# Shaping a nanobody against a BON domain protein

Our target is a BON domain-containing protein from unclassified Acidobacteriota. The site of interest combines two helical stretches with the loops beside them.

Target sequence: MSARRTGALLAAGVALLLMPGTAPAQSGAPPCKDALITRIVEARLAADREIGQFRIDVTTSDCVVTLRGCVESREQAKKAKELAKRLIKVKVKNELKVCTIAPRKPGTRSHRS

Starting nanobody: EVQLVESGGGLVQPGGSLTLSCAASGFTLDGLYLAWYRQAPGKKRELVAGVYGDIPLHYMDSVKGRFTISRDNAKNSVYLQMNSLRAEDTAVYYCAAQYVFRYDYDYWGQGTLVTVSS

Predicted complex (target, then binder):
Amino acid sequence: MSARRTGALLAAGVALLLMPGTAPAQSGAPPCKDALITRIVEARLAADREIGQFRIDVTTSDCVVTLRGCVESREQAKKAKELAKRLIKVKVKNELKVCTIAPRKPGTRSHRS
Amino acid sequence: EVQLVESGGGLVQPGGSLTLSCAASGFTLDGLYLAWYRQAPGKKRELVAGVYGDIPLHYMDSVKGRFTISRDNAKNSVYLQMNSLRAEDTAVYYCAAQYVFRYDYDYWGQGTLVTVSS
Repeated sequence: MSARRTGALLAAGVALLLMPGTAPAQSGAPPCKDALITRIVEARLAADREIGQFRIDVTTSDCVVTLRGCVESREQAKKAKELAKRLIKVKVKNELKVCTIAPRKPGTRSHRS
Repeated sequence: EVQLVESGGGLVQPGGSLTLSCAASGFTLDGLYLAWYRQAPGKKRELVAGVYGDIPLHYMDSVKGRFTISRDNAKNSVYLQMNSLRAEDTAVYYCAAQYVFRYDYDYWGQGTLVTVSS
């Protein structure tokens, strides 16, 4: 019942299964460059003058971006999602919360300490 | 028909400068991750610099402040300005254009050799 039925790719018309004798299970083609997507989204958010001030955690799994952290309005949360989608068409889970005081990135505006 | 063509490699003395160019034909670079990689003989290929849209995403640590990646959408091209060259920069340099959310294929140039030697 195992990999020997891989030659039936043509006949079965169902999901392609197996590359006999090739690579281990992780040899399947990766669907997305999740780390690169994270870098792109992080750079896009950081470049925005309003959204870039917030500490927003960006993670990506199987082409799905998740935004976490605090912003200070629903409009800002919506803007962050739209910025994340602007350059690439990815699914974005918007888990940003509206917080009374959202943490800011250090040194984003002033050199005074 | 679809290709990336690198140019600008050559022999240069330590401390010198080169500009590498990469032109796309048969497709537009818009919407792709553009990168320069390099590979010295017997070594693994390594990412030197990358850009997406107008946002530089990466420079390897050893080239920061010396190399600059840029793009020109009107010329459908990406560039690598290389200053203060060192012997360890000797490698074949490859231009790449990649889809970010799909692995249909990566476009690669043929490579251009940069030799830094006194």

On the target, that means P30 to R44 and L87 to V90. Numbering runs sequentially along each chain, with no antibody scheme. Every structure and outcome here comes from computation, and none from measurement. Each round mutates the best binder so far, which we call the template.

## CDR3 and its CDR1 neighbour

What does Y99->D do in the binder's CDR3? The starting design has no dependable placement on the target, so we cannot say what the tyrosine touches.

Computed binding goes up, and D99 enters the template. The nanobody now settles onto the target, with D99 making a backbone hydrogen bond to target K33. A small, negative side chain plausibly suits the surroundings of a lysine better than a bulky ring does.

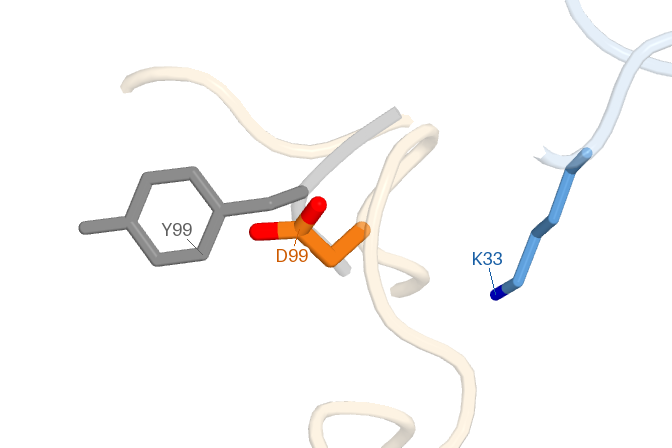
Y99->D is shown beside target K33, with the old side chain gray, the new one orange and the target blue. Here and below, any dashes link polar atoms that lie close in one sampled model; the discussion ignores those that don't recur across predictions.

How about Y33->V, V100->Y and D104->I together? Binder Y33, in CDR1, rests on target L36. Binder V100 pairs its backbone with that of target K33 and touches L36 and I88, while binder D104 has no steady partner.

The predicted loss is large, and the template stays. No reliable complex emerges. Shrinking one contact residue while enlarging another may spoil the fit around target L36, but we cannot separate the mutations.

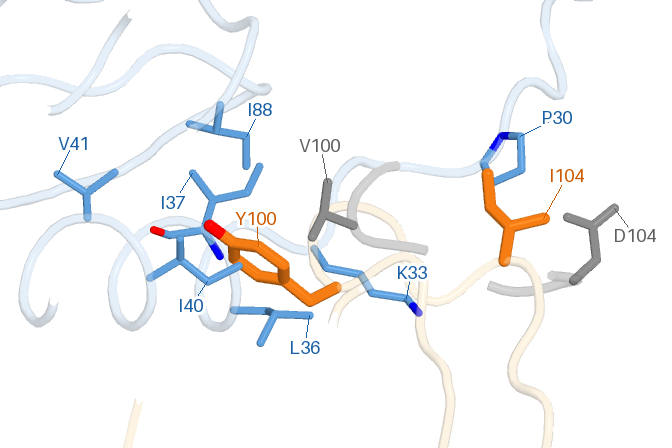
An overlay shows V100->Y and D104->I with target P30, K33, L36, I37 and I88.

## CDR2 and the target's helices

Can isoleucine stand in for tyrosine in Y52->I? This CDR2 ring lies against target I40, L87 and I88.

Computed binding goes down and the placement becomes uncertain, so we keep Y52. Hydrophobicity alone seems insufficient: a broad ring may span these aliphatic side chains in a way that a shorter, branched residue cannot.

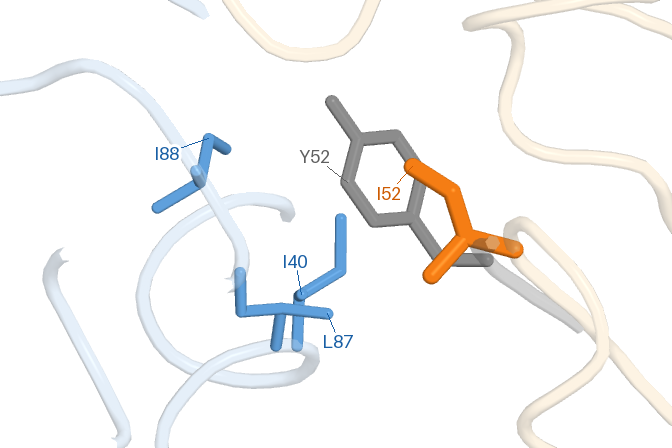
An overlay shows Y52->I with target I40, L87 and I88.

What follows from exchanging isomers, L57->I? The binder's leucine, also in CDR2, meets target I40 and A43.

We get a large predicted gain, and I57 joins the template. The nanobody shifts, setting I57 against target R39 and I40 and bringing binder I55 onto target L87. Isoleucine branches closer to the backbone, and that shape may let the whole loop sit better on the helices.

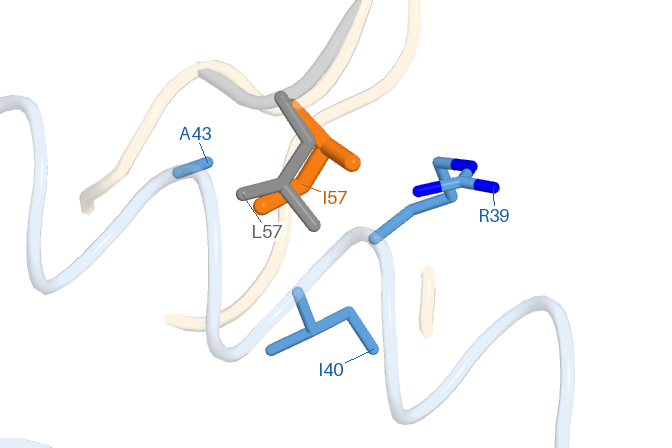
An overlay shows L57->I with target R39, I40 and A43.

## Across CDR2 and CDR3

Where do P56->F, R102->K and D106->K take us? Binder P56 grazes target A43, binder R102 brushes target P31 and K33, and binder D106 forms a salt bridge with that same lysine.

Computed binding falls steeply, with no convincing arrangement left, and the template stands. Charge reversal at 106 is a natural suspect, since it could turn attraction into repulsion, though the other mutations may contribute.

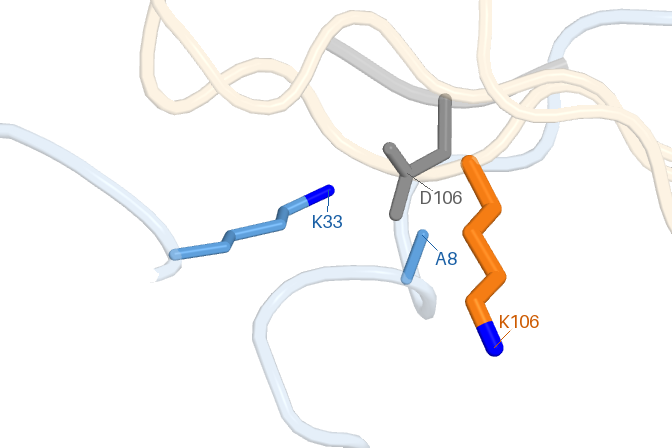
An overlay shows D106->K with target A8 and K33.

What would you expect from Y52->L, V100->W and Y103->K? Binder Y52 covers target I40, L87 and I88. Binder V100, still backbone-bonded to target K33, now touches L36 and I37, and binder Y103 leans on target L10, P30 and K33.

This is a large predicted loss, and we keep none of it. The new contacts are uncertain. Losing the ring at 52 has already proved costly, and tryptophan may crowd the space at 100.

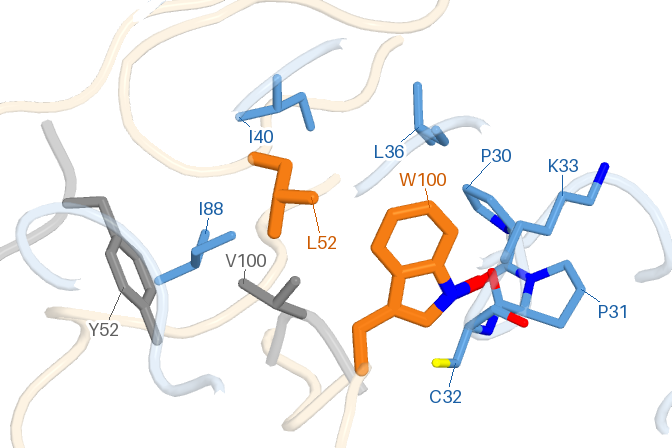
V100->W and Y52->L appear with target P30 to K33, L36, I40 and I88.

Suppose the mutations are V100->E, Y103->Q and Y107->G: which way does the prediction move? Binder V100 and Y103 have the contacts just described, and binder Y107 only skims target A3 and R4.

Computed binding goes far down, leaving the template as it is. The variant finds no clear position. One possible cost is placing a carboxylate, which prefers water, against the target's oily L36 and I37.

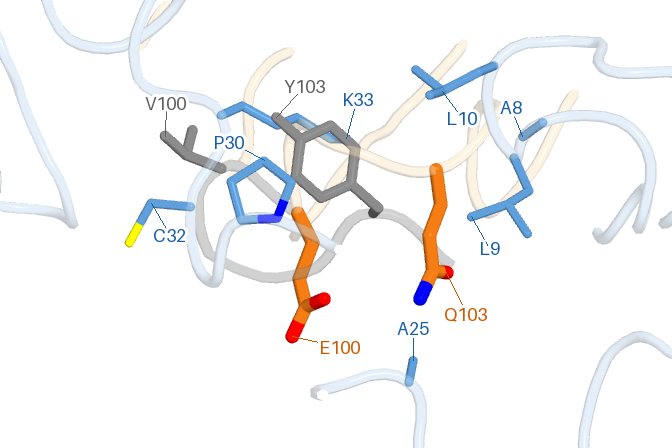
An overlay shows Y103->Q and V100->E with target L10, P30, C32 and K33.

And if V100->E comes with D104->Y and Y105->E? The valine sits by target K33, L36 and I37. Binder D104 has a glancing contact with target L9, and binder Y105 touches nothing consistently.

Again the predicted loss is large, the placement is unreliable and the template stays. Glutamate at 100 is common to both rounds, which strengthens our suspicion without isolating it.

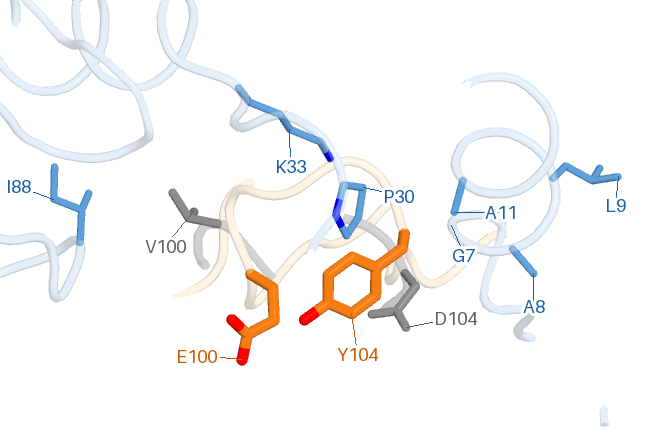
V100->E and D104->Y appear with target L9, P30, K33 and I88.

How does the combination I57->Q, Q98->Y and V100->M fare? Binder I57 contacts target R39 and I40, binder Q98 just reaches target K33, and binder V100 holds its place by target K33, L36 and I37.

Computed binding drops sharply, so the variant is set aside. With no trustworthy complex, we can only infer that glutamine is too polar for target I40, or that methionine, though hydrophobic, is too long and flexible for position 100.

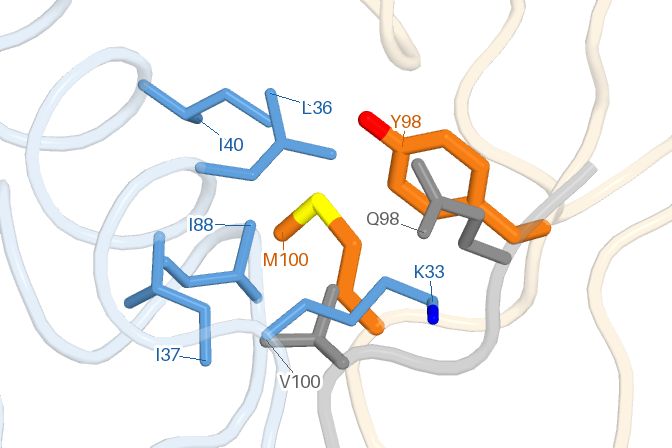
V100->M and Q98->Y appear with target K33, L36, I37, I40 and I88.

What of Y52->G, I55->P and D104->F? Binder Y52 lies over target I40, L87 and I88, and binder I55 over target A43, R44 and L87. Binder D104 lightly brushes target L9.

A large predicted loss follows, without a settled orientation, and the template is unchanged. Glycine removes the ring and proline restricts the backbone, so CDR2 may lose both contact surface and shape.

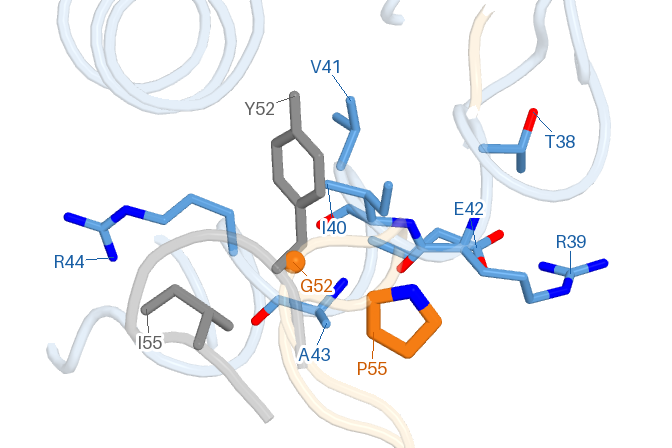
An overlay shows I55->P and Y52->G with target T38 to R44.

## Around the target's P30 to K33 loop

What happens with V100->P, Y103->P and Y105->A? Binder V100 bonds to the backbone of target K33 and touches L36 and I37. Binder Y103 meets target L10, P30 and K33, while binder Y105 has no regular partner.

Computed binding goes up, and all three enter the template. In a shifted pose, P100 keeps the backbone bond and touches target I88 as well as L36 and I37. Binder P103 lies along target P30, P31 and C32, and binder A105 still lacks a steady contact. Elsewhere, binder I57 gains target A43, while binder D99 loses its hydrogen bond to target K33.

Proline has no backbone NH to donate, but its carbonyl can still accept a hydrogen bond. These compact rings may also hold CDR3 in a suitable shape, although the gain belongs to the set as a whole.

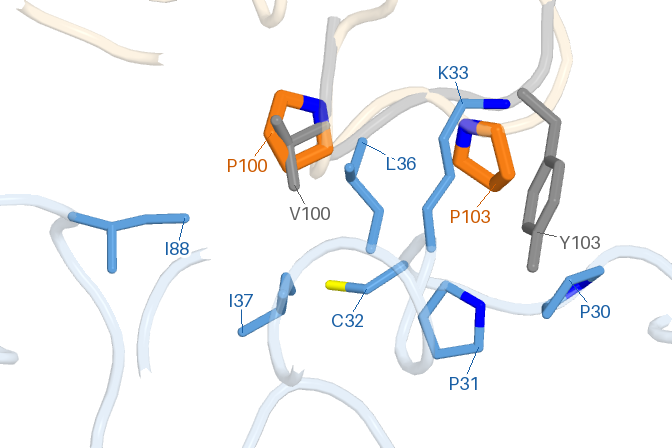
V100->P and Y103->P appear with target P30 to K33, L36, I37 and I88.

How does the interface respond to P100->W alone? The binder's proline nestles among target L36, I37 and I88 while bonding to the backbone of K33.

The answer is a large predicted loss, so P100 stays. The variant cannot be placed with confidence. Tryptophan is probably too big to let the backbones approach, which fits the pattern that only compact valine and proline have appeared here in a well-defined complex.

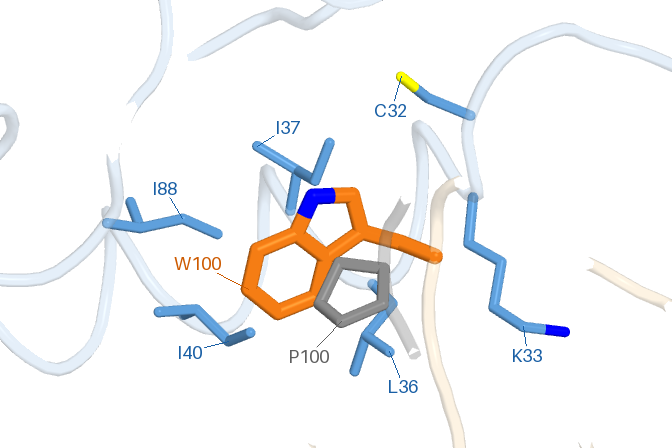
An overlay shows P100->W with target C32, K33, L36, I37, I40 and I88.

What about P103->G, at the binder residue lying along target P30, P31 and C32?

Computed binding is about level, and the template keeps P103. The glycine forms a backbone-to-backbone hydrogen bond with target P31, and binder D104 comes against target P30. These contacts may offset the lost packing, so proline does not appear essential here.

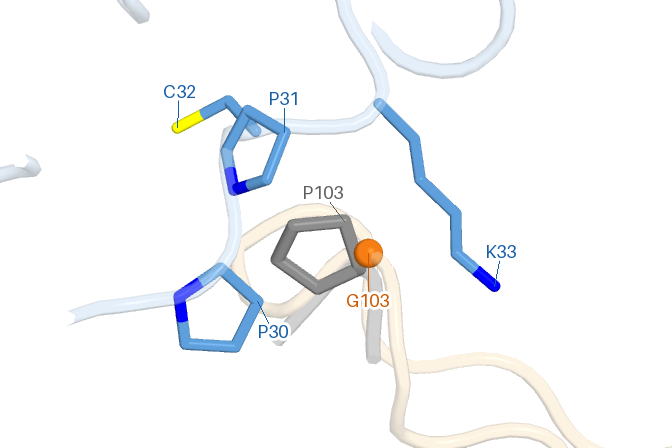
P103->G appears with target P30, P31, C32 and K33.

## The rim and the hydrophobic face

Which way does P56->V go, back in CDR2? This proline makes only faint contact with target A43.

The prediction hardly changes, and P56 remains. Although the nanobody shifts, valine likewise only grazes target A43. The position probably contributes too little surface for this exchange to matter.

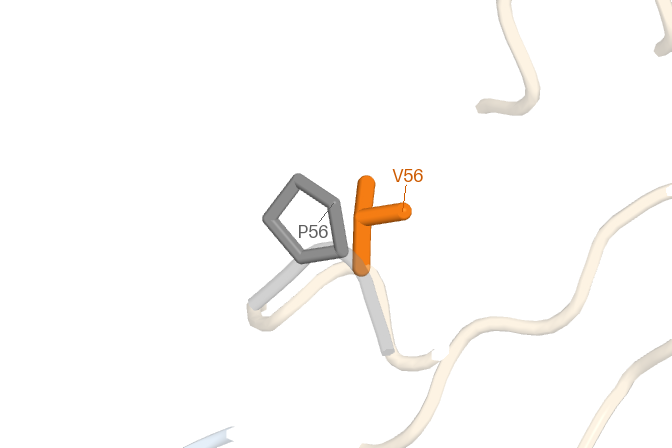
P56->V is shown with no target residue near enough to draw.

What does D99->Y, restoring the original residue, do in the present template? The aspartate now has only a marginal contact with target K33.

Computed binding goes down a long way, so D99 stays. The tyrosine makes a backbone hydrogen bond to target K33, yet binder I55, P100 and P103 lose their contacts with target L87, I37 and C32, respectively. That hydrogen bond is therefore unlikely to explain aspartate's advantage. Its size or charge may instead help the surrounding loops sit well.

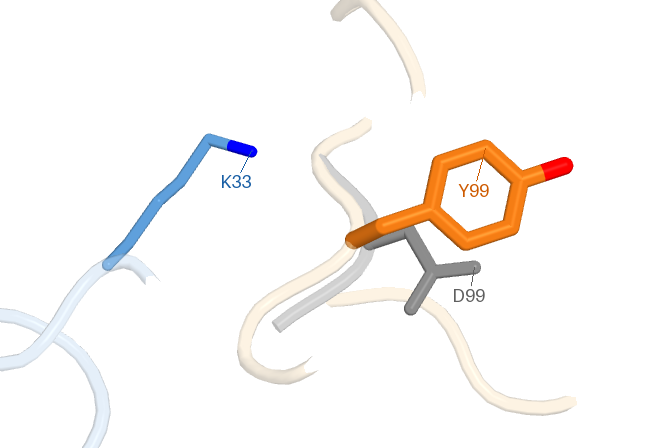
An overlay shows D99->Y with target K33.

How do Y33->F, Y52->K and I57->L act together? Binder Y33 touches target L36, binder Y52 spans target I40, L87 and I88, and binder I57 meets target R39, I40 and A43.

They bring a large predicted loss and no dependable complex, and the template holds. Earlier single mutations favor tyrosine at 52 and isoleucine at 57, so those changes could suffice. We learn little about the hydroxyl of binder Y33.

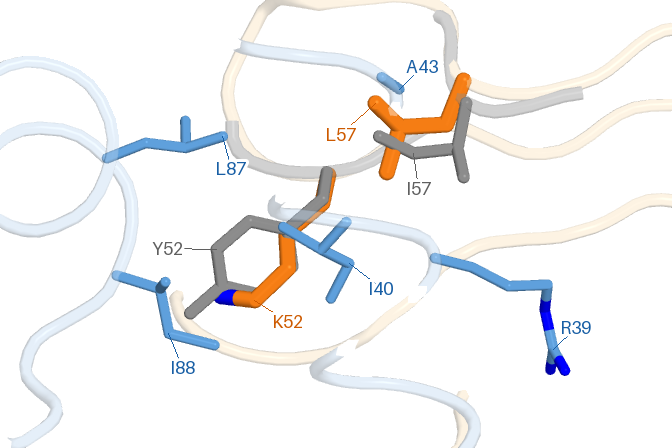
An overlay shows I57->L and Y52->K with target R39, I40, A43, L87 and I88.

What comes of trading one aromatic for another in F101->W? This CDR3 phenylalanine sits among target C32, I37, I88 and V90.

Computed binding falls heavily, and we retain F101. Tryptophan still touches target I37, I88 and V90, and exchanges C32 for K89. However, binder P100 loses target I37 and I88, and binder I55 loses target L87. The larger ring seems to find room at the expense of other contacts.

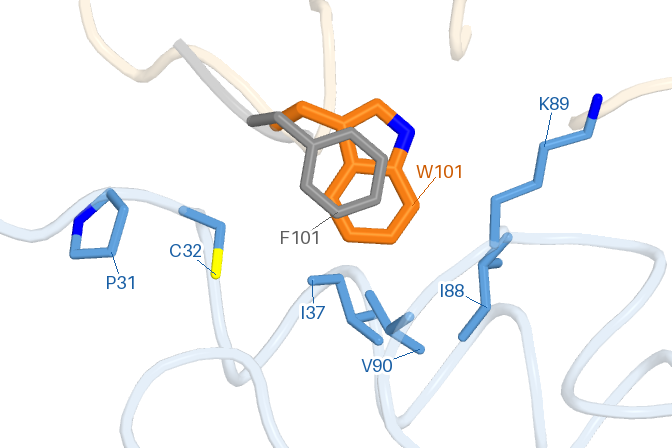
F101->W appears with target P31, C32, I37, I88, K89 and V90.

## The whole interface

The best design carries L57->I, Y99->D, V100->P, Y103->P and Y105->A. It shows a large predicted gain over the start, though confidence in its modelled interface is only moderate.

Final nanobody: EVQLVESGGGLVQPGGSLTLSCAASGFTLDGLYLAWYRQAPGKKRELVAGVYGDIPIHYMDSVKGRFTISRDNAKNSVYLQMNSLRAEDTAVYYCAAQDPFRPDADYWGQGTLVTVSS

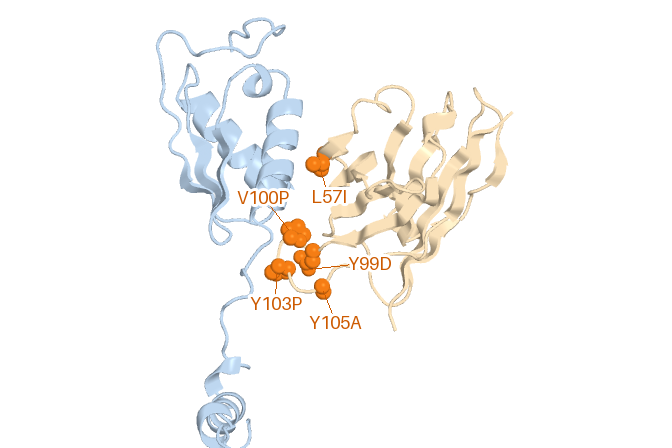
The final complex shows the target in pale blue and the binder in pale orange, with side chains that differ from the start as orange spheres.

So what does this target want? The predictions favor closely fitted hydrophobic side chains. Along the helices, binder Y33 covers target L36, the ring of binder Y52 bridges target I40, L87 and I88, and branched isoleucines at binder 55 and 57 lie around target A43.

In CDR3, they favor a compact nonpolar residue at 100 whose backbone can bond to target K33, with phenylalanine at 101. Aspartate is preferred to tyrosine at 99 despite little direct contact, and binder D106 offers target K33 an opposite charge. There is some freedom at binder 103, which accepts proline or glycine, and at 56, which accepts proline or valine.

The predictions argue against tryptophan at 100 or 101, leucine at 57 and loss of the ring at 52. Less directly, since the evidence comes from combined mutations, they also discourage a negative charge at 100 and a positive one at 106.